# Side-chain changes in a nanobody against a Bacillaceae integrase

An exposed isoleucine sits on a helix of the target, a site-specific integrase from Bacillaceae. With two nearby phenylalanines it forms a hydrophobic patch, bordered by loops that carry arginines. The binder is a nanobody, and every structure and outcome described here is a computed prediction, plausible but untested by experiment.

Target sequence: MRNATRLPISFSIAIFTGMRQGEILGLRWKDIDFENNRIFIRQTLSERGELKYGAKNKTSIRTIHIPKILVEELRTHRKFVKYEKEKAGDKYTDLDLLLLSKYGKPLVSRSR

Starting nanobody: EVQLVESGGGLVQAGGSLRLSCVASGITGGLIAMAWYRQPPGNERDWVATIYRDLIQYADSVKGRFTVSRDNAKNTLYLQMNSLEPEDTATYYCWDAQRNIWGQGTLVTVSS

Predicted complex (target, then binder):
Amino acid sequence: MRNATRLPISFSIAIFTGMRQGEILGLRWKDIDFENNRIFIRQTLSERGELKYGAKNKTSIRTIHIPKILVEELRTHRKFVKYEKEKAGDKYTDLDLLLLSKYGKPLVSRSR
Amino acid sequence: EVQLVESGGGLVQAGGSLRLSCVASGITGGLIAMAWYRQPPGNERDWVATIYRDLIQYADSVKGRFTVSRDNAKNTLYLQMNSLEPEDTATYYCWDAQRNIWGQGTLVTVSS
Repeated sequence: MRNATRLPISFSIAIFTGMRQGEILGLRWKDIDFENNRIFIRQTLSERGELKYGAKNKTSIRTIHIPKILVEELRTHRKFVKYEKEKAGDKYTDLDLLLLSKYGKPLVSRSR
Repeated sequence: EVQLVESGGGLVQAGGSLRLSCVASGITGGLIAMAWYRQPPGNERDWVATIYRDLIQYADSVKGRFTVSRDNAKNTLYLQMNSLEPEDTATYYCWDAQRNIWGQGTLVTVSS
């Protein structure tokens, strides 16, 4: 029997953490503690595409423990991001984000 | 096509209980990655609980009061809500993350 559900990484983050879309889109690799299976929520991406650190309105700074299955999916996704950075070369803008549009820029969504 | 229909919402006194149902129709492959969300009046949609295979997780605000469960024979996801408080007033939605579909929602109103 198949045991793994293959979800887009953003959906996996959402379902295992309950993080809001802006928190997920603003998530950086430095915000992930692979040693202790934790995510530090410190930065959000606004609907207008602005990265906001230390949100004081609807998103509090907090720590979420995450299951090993999500940790392994994040490791796999990191390899994909490293490959995309290598392929893009000088065009790549490294904002340390997990979720990227072309050349490392933030992935801006219009969905609620 | 796959559709999710929530039911079981209504008006309840504080301290009361409700059981919500989310019936999936037209599915193949079962309900593997499912979540409950709620949207309080005038607020963003908030995560409530997740069931992913055998992994179950709850938002801190509902731990100990809410229980998520699943009946694969009926393709139905349940949310048992006990010790309801006025703060639990919201429209409750189920989300099938594997298929990325949402139900239409069911309104829960908790009066003091």

Residues are numbered sequentially along each chain, not by an antibody convention. At the start, the binder's CDR2 and CDR3 loops cover the target's Phe11, Ala14, Ile15 and Phe16. In the binder's framework, Trp47 lies against target Thr17 and Gly18, while Glu44 and Asp46 form salt bridges with target Arg20. All changes are made in the binder. Each design is built on and compared with the best so far, called the reference.

## 1. Tyr52 to Gln

Tyr52, in CDR2, rests on the target's Phe16 and hydrogen-bonds to the backbone of target Thr5. With Gln in its place, predicted affinity decreases sharply, and no reliable binding arrangement emerges. Glutamine can form hydrogen bonds, but it probably cannot replace the broad face of an aromatic ring.

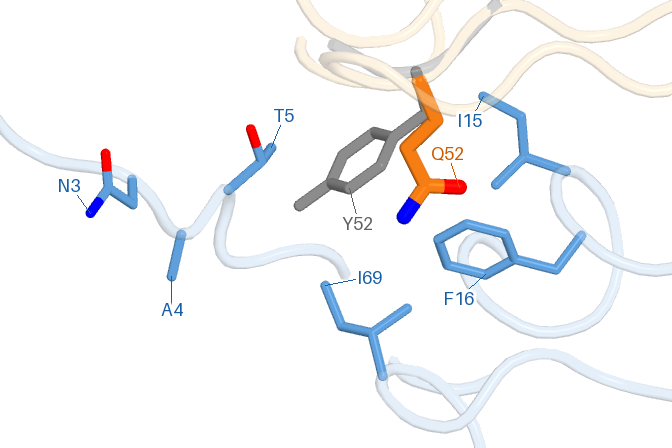
Tyr52 to Gln, overlaid on the reference pose near Thr5 and Phe16, with the old side chain gray, the new one orange and target residues blue. These views use one predicted model apiece and draw its polar contacts as dashes; only those that persist from model to model count as bonds in the text.

## 2. Tyr52 to Phe

This change keeps the ring that meets target Phe16 and removes only the hydroxyl. The design is expected to be a much weaker binder, and its position on the target is uncertain. The hydroxyl therefore seems to matter, perhaps through the bond to the target's Thr5.

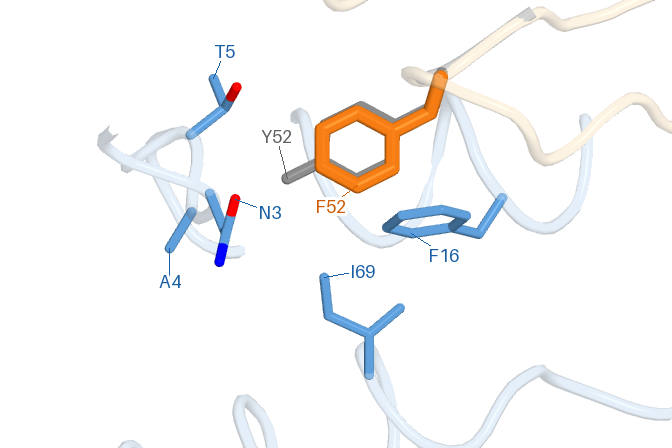
Tyr52 to Phe, overlaid on the reference pose near target Thr5, Phe16 and Ile69.

## 3. Arg53 to Phe and Ala97 to Glu

Arg53 in CDR2 only grazes the target's Arg2, while Ala97 in CDR3 sits against target Ile15. Predicted affinity falls steeply, with no dependable pose. A carboxylate pressed against isoleucine would be costly to strip of water, although the two changes cannot be separated.

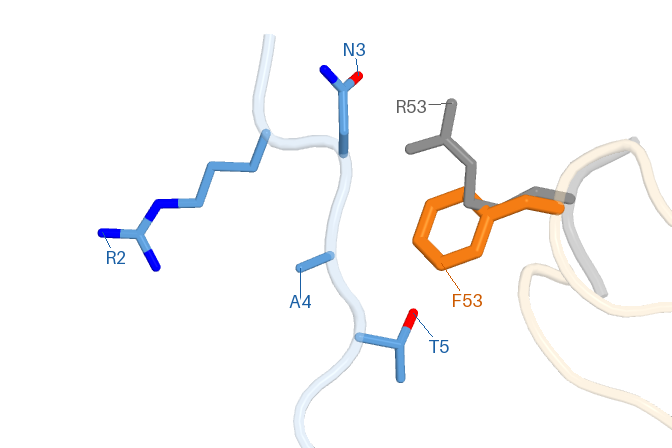
Arg53 to Phe, overlaid on the reference pose near target Arg2, Asn3 and Thr5.

## 4. Ile32 to Arg and Leu55 to Ile

Ile32 in CDR1 contacts the target's Thr5, and Leu55 in CDR2 lies on target Phe16 and Pro67. A far weaker binder is expected, and the complex is poorly defined. Arginine puts a long, charged chain in place of a nonpolar contact, while isoleucine moves a branch closer to the backbone. Either could disturb the fit.

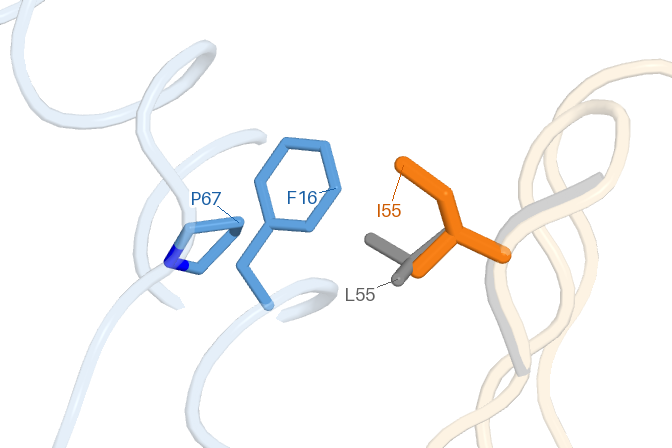
Leu55 to Ile, overlaid on the reference pose beside target Phe16 and Pro67.

## 5. Tyr52 to Val

Valine replaces the tyrosine that spans the target's Thr5 and Phe16. The predicted loss of affinity is large, and the binding mode is unresolved. Valine is hydrophobic, but it is probably too short to bridge these residues and has no side-chain hydrogen bond to offer.

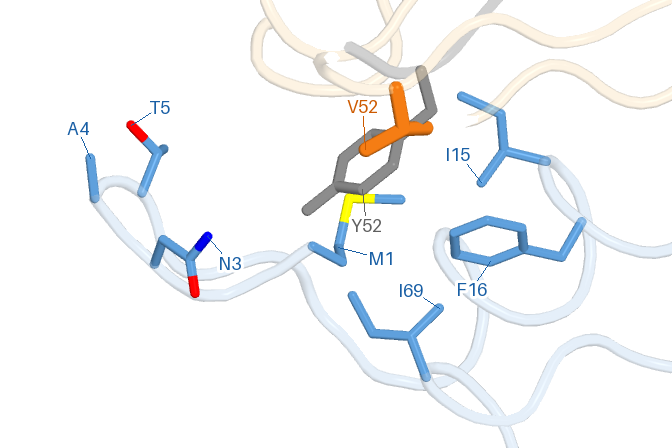
Tyr52 to Val, with target Thr5, Ile15, Phe16 and Ile69.

## 6. Asn100 to Val

Asn100 in CDR3 lies against the target's Phe11. The valine design is expected to bind much more weakly and cannot be placed with confidence. The contacts do not explain this, since valine might seem to suit a phenyl ring. Asparagine may support a loop shape that a β-branched residue disfavors.

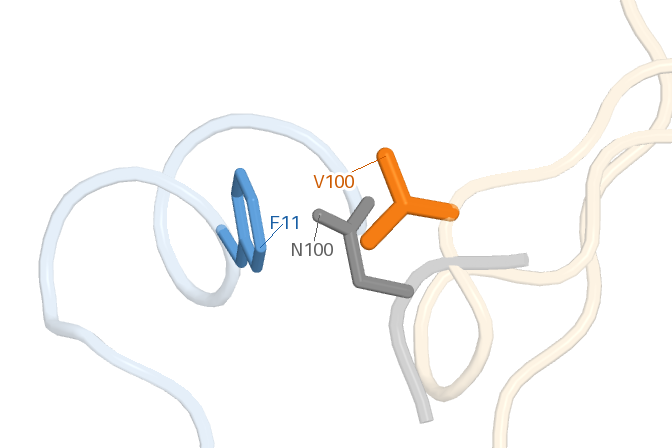
Asn100 to Val, beside target Phe11.

## 7. Tyr52 to Glu and Arg53 to Lys

Tyr52 engages the target's Thr5 and Phe16, and Arg53 brushes target Arg2. Predicted affinity decreases greatly, leaving no trustworthy pose. Lysine preserves the charge at 53, so a plausible cause is the exchange of a ring for an acid beside target Phe16, though neither change is tested alone.

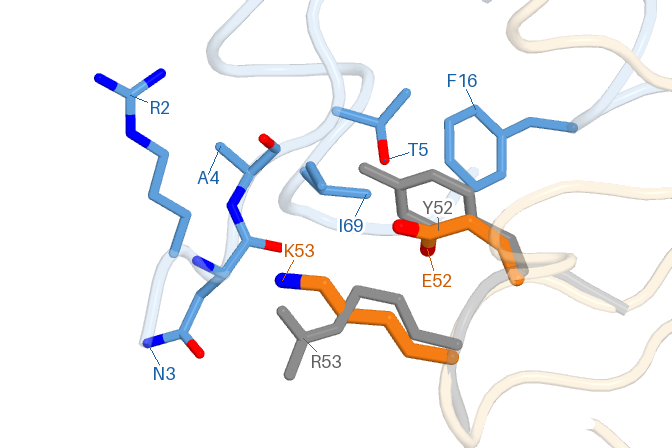
Tyr52 to Glu and Arg53 to Lys, overlaid on the reference pose near target Arg2, Thr5 and Phe16.

## 8. Tyr52 to Phe and Ala97 to Pro

Tyr52, bonded to the target's Thr5, loses its hydroxyl, and proline replaces the alanine on target Ile15. This design is expected to be far weaker, with an uncertain orientation. Phe52 alone gives a similar result in design 2, so all that can be said of proline is that it does not compensate.

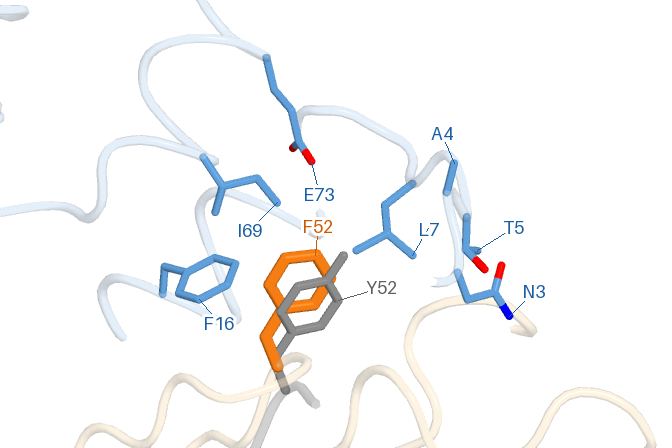
Tyr52 to Phe, with target Thr5, Leu7, Phe16 and Ile69.

## 9. Gln57 to Asn

Gln57 in CDR2 makes glancing contact with the target's Ile15, Phe16 and Pro67. Shortening it by one methylene decreases predicted affinity and leaves the pose in doubt. Such light contacts explain little, but reach toward the hydrophobic patch may matter here.

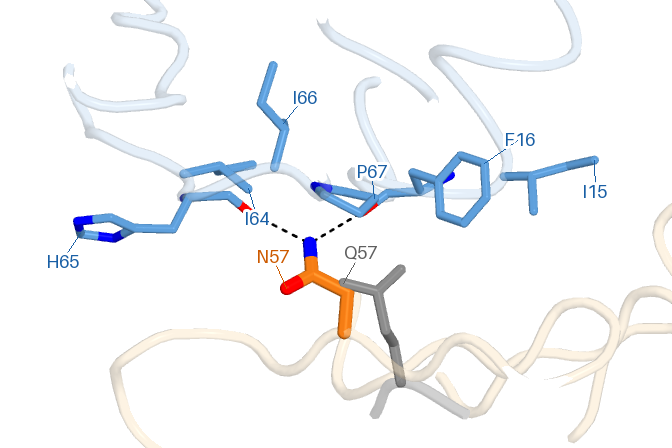
Gln57 to Asn, near target Ile15, Phe16 and Pro67.

## 10. Thr28 to Ser and Thr50 to Ser

Thr28 in CDR1 has no lasting contact with the target. Thr50 in CDR2 touches target Ile15 and hydrogen-bonds to its backbone. With both changed to Ser, predicted affinity increases greatly, and this design becomes the reference.

Ser50 keeps both interactions, while Ser28 remains uninvolved. The binder's Tyr52 now also reaches target Ile15, and its Ala97 reaches target Leu7. Removing a methyl at 50 may let the surfaces settle closer, but a contribution from position 28 cannot be excluded.

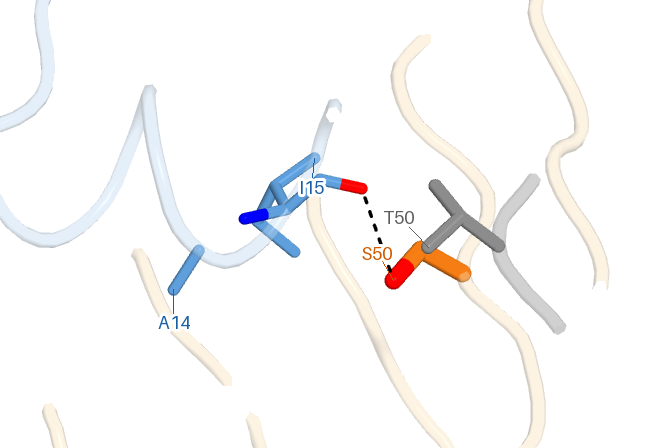
Thr50 to Ser, beside target Ala14 and Ile15.

## 11. Leu55 to Ile

In the new reference, Leu55 rests on the target's Phe16. Changing it to Ile leaves predicted affinity essentially unchanged, and the reference stays. Ile55 touches both Phe16 and Pro67 of the target, but the binder's Ile32 loses target Thr5, and its Trp95 and Ala97 lose target Ile15. These shifts appear to cancel. The result also casts suspicion on Arg32 in design 4, although the background differs.

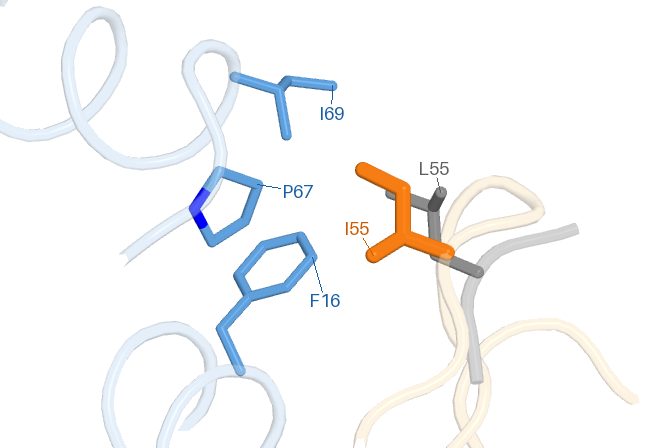
Leu55 to Ile, with target Phe16, Pro67 and Ile69.

## 12. Ile51 to Thr

Ile51 lies between Ser50 and Tyr52 in CDR2 and makes no persistent contact with the target. The threonine design is expected to be a stronger binder and takes over as the reference.

Thr51 itself only skims target Ile15, but the surrounding contacts rearrange. The binder's Ala33 gains target Ile15, and its Tyr52 trades Ile15 for packing against target Thr5 and Ile69. Binder Ile32 and Leu55 lose target Thr5 and Phe16, respectively. The benefit is probably indirect, arising from how the loop sits.

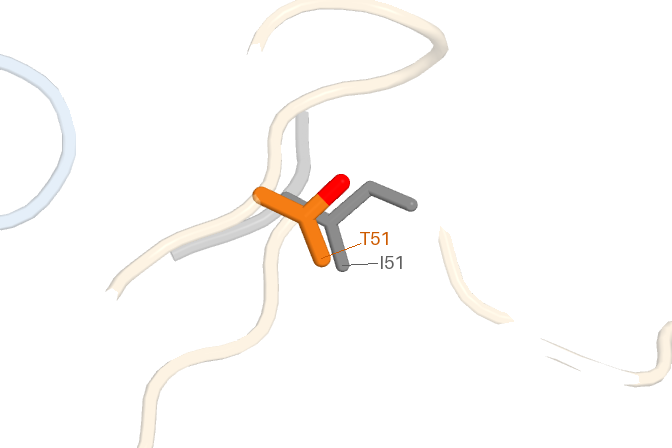
Ile51 to Thr, with no target residue close enough to be drawn.

## 13. Tyr52 to Leu and Gln57 to Arg

Tyr52 now nestles among the target's Thr5, Phe16 and Ile69, and Gln57 also leans on Phe16. The pair of changes brings a large decrease in predicted affinity and no credible pose. Leucine lacks both ring and hydroxyl, and arginine brings charge to a nonpolar surface, so either may be responsible.

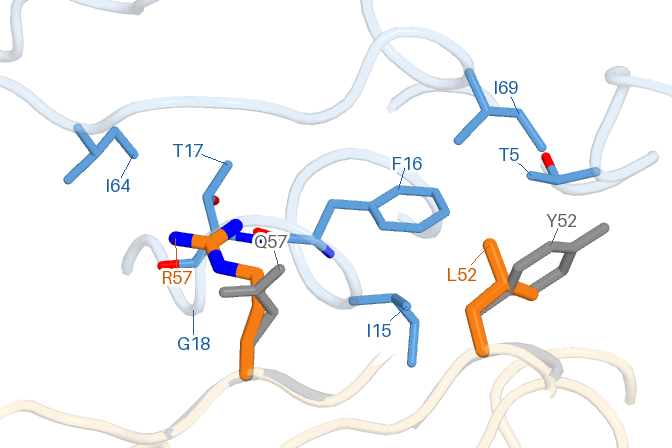
Tyr52 to Leu and Gln57 to Arg, overlaid on the reference pose near target Thr5, Phe16 and Ile69.

## 14. Ser50 to Trp

Ser50 sits against the target's Ile15 and bonds to its backbone. Tryptophan here is expected to give a much weaker binder, for which no settled arrangement is found. The indole probably cannot fit where the two proteins approach so closely.

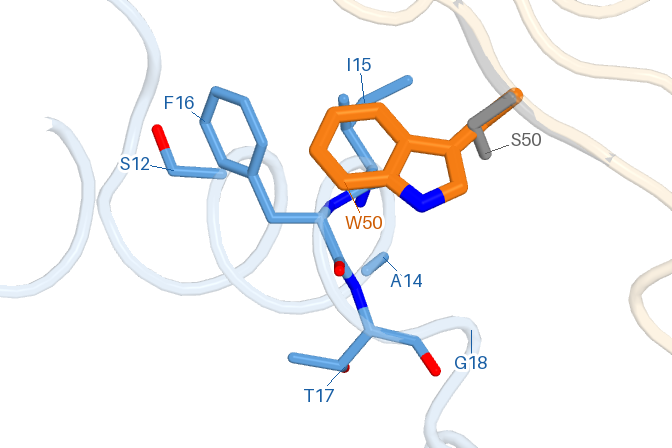
Ser50 to Trp, overlaid on the reference pose near target Ala14, Ile15 and Phe16.

## 15. Ala33 to Leu and Asn100 to Thr

Ala33 in CDR1 touches the target's Leu7 and Ile15, and Asn100 touches target Phe11. Predicted affinity drops markedly, and the pose becomes unreliable. Leucine may overfill a space suited to a methyl, and threonine is β-branched like the valine of design 6. Their effects are not separated.

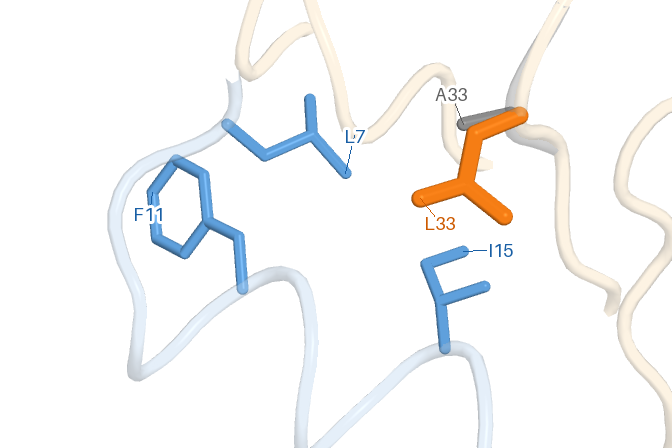
Ala33 to Leu, overlaid on the reference pose near target Leu7, Phe11 and Ile15.

## 16. Gln57 to Phe

Phenylalanine replaces the glutamine lying on the target's Phe16. Binding is expected to be about as strong as before, so the reference is retained. Phe57 keeps that contact and adds target Pro67. Taken with design 9, this suggests that sufficient length matters more at this position than polarity.

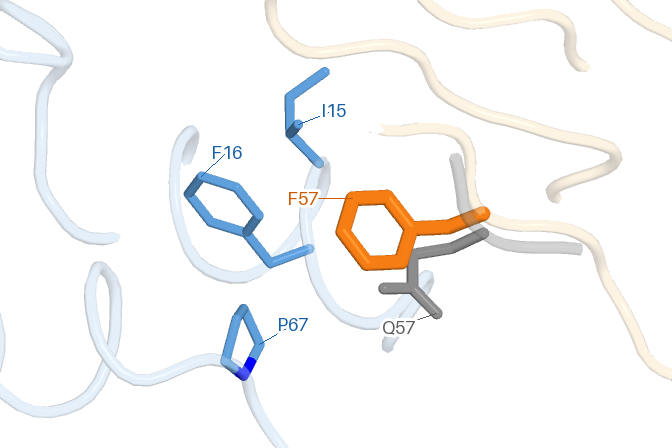
Gln57 to Phe, with target Ile15, Phe16 and Pro67.

## 17. Tyr52 to Phe and Asn100 to His

Tyr52 contacts the target's Thr5, Phe16 and Ile69, while Asn100 meets target Phe11. Predicted affinity decreases substantially, and the nanobody adopts a different pose. Phe52 now lies on target Leu7, Pro8 and Phe11, and His100 touches target Gln21 and hydrogen-bonds to the backbone of target Met19. These new contacts apparently do not make up for the original fit, and neither change can be singled out.

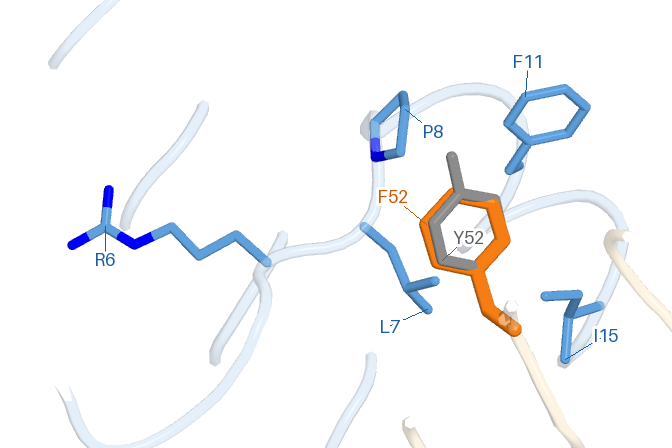
Tyr52 to Phe, with the old binder overlaid on the new pose near target Leu7, Pro8 and Phe11.

## 18. Ser50 to Gly and Tyr52 to His

Ser50 bonds to the backbone of target Ile15, and Tyr52 lies among target Thr5, Phe16 and Ile69. The result is expected to be a weaker binder.

Gly50 loses the hydrogen bond and hardly meets Ile15, which the binder's Ala33 also releases. His52 contacts target Leu7 and Phe16. Binder Trp47 and Leu55 gain target Phe16, and Leu55 also gains target Pro67. A looser hold on Ile15 and the smaller ring at 52 may both contribute.

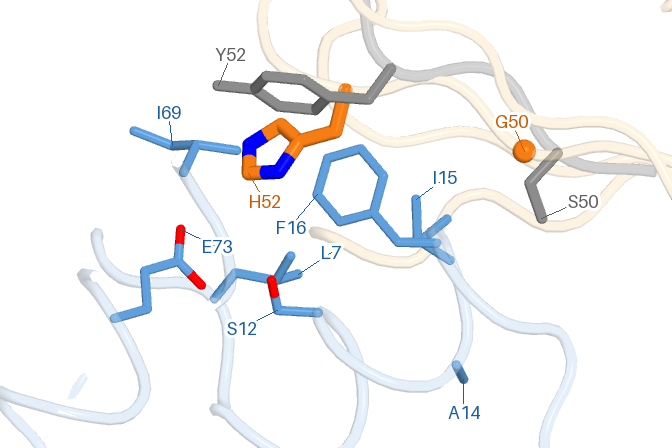
Tyr52 to His and Ser50 to Gly, with target Leu7, Ile15, Phe16 and Ile69.

## 19. Ser50 to Gln

Glutamine puts a longer polar chain in place of the serine bonded to target Ile15. Predicted affinity decreases sharply, and no convincing pose remains. As with tryptophan, the likely problem is size, which an ability to hydrogen-bond does not offset.

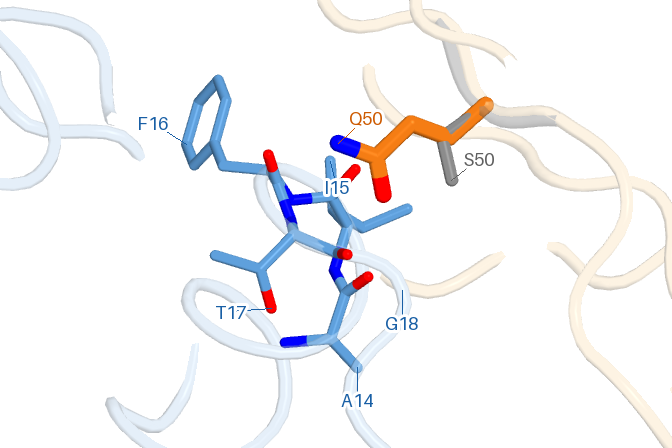
Ser50 to Gln, overlaid on the reference pose near target Ala14, Ile15 and Phe16.

## The final design and what the target favors

Design 12 is the best overall, carrying Thr28 to Ser, Thr50 to Ser and Ile51 to Thr. Its interface is modelled with confidence, and it is expected to be a far stronger binder than the starting nanobody.

Final nanobody: EVQLVESGGGLVQAGGSLRLSCVASGISGGLIAMAWYRQPPGNERDWVASTYRDLIQYADSVKGRFTVSRDNAKNTLYLQMNSLEPEDTATYYCWDAQRNIWGQGTLVTVSS

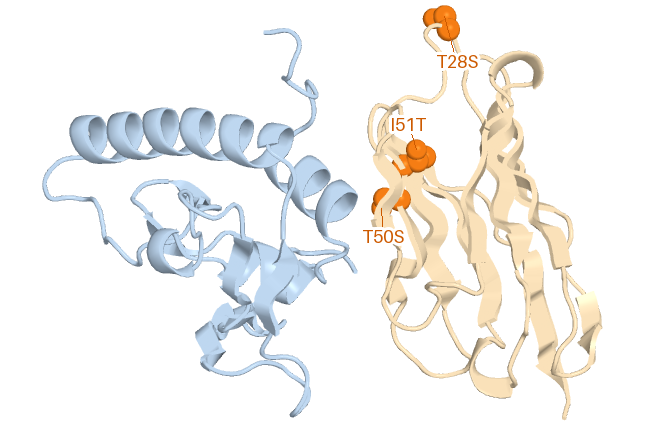
The final complex, with the target pale blue, the binder pale orange and the side chains that differ from the start as orange spheres.

The predictions favor small side chains around the target's Ile15. Binder position 50 does best with serine, which bonds to the target backbone with little bulk. Alanines at 33 and 97 fit against target Leu7 and Ile15, although their replacements appear only alongside other changes. Threonine is preferred to isoleucine at 51, probably for an indirect reason.

Around the target's phenylalanines, the predictions favor tyrosine at binder position 52, against Phe16, and asparagine at 100, against Phe11. Every design that replaces either fares worse. There is more freedom at 55, which accepts Leu or Ile, and at 57, which accepts Gln or Phe. The binder's Trp47, Trp95 and Gln98 add further packing, and its Glu44 and Asp46 pair with target Arg20, but none of these is varied.

On this evidence, a binder should avoid bulk at 50, a shortened side chain at 57 and substitutions at 52 or 100. More tentatively, it should also avoid new charges against the hydrophobic patch.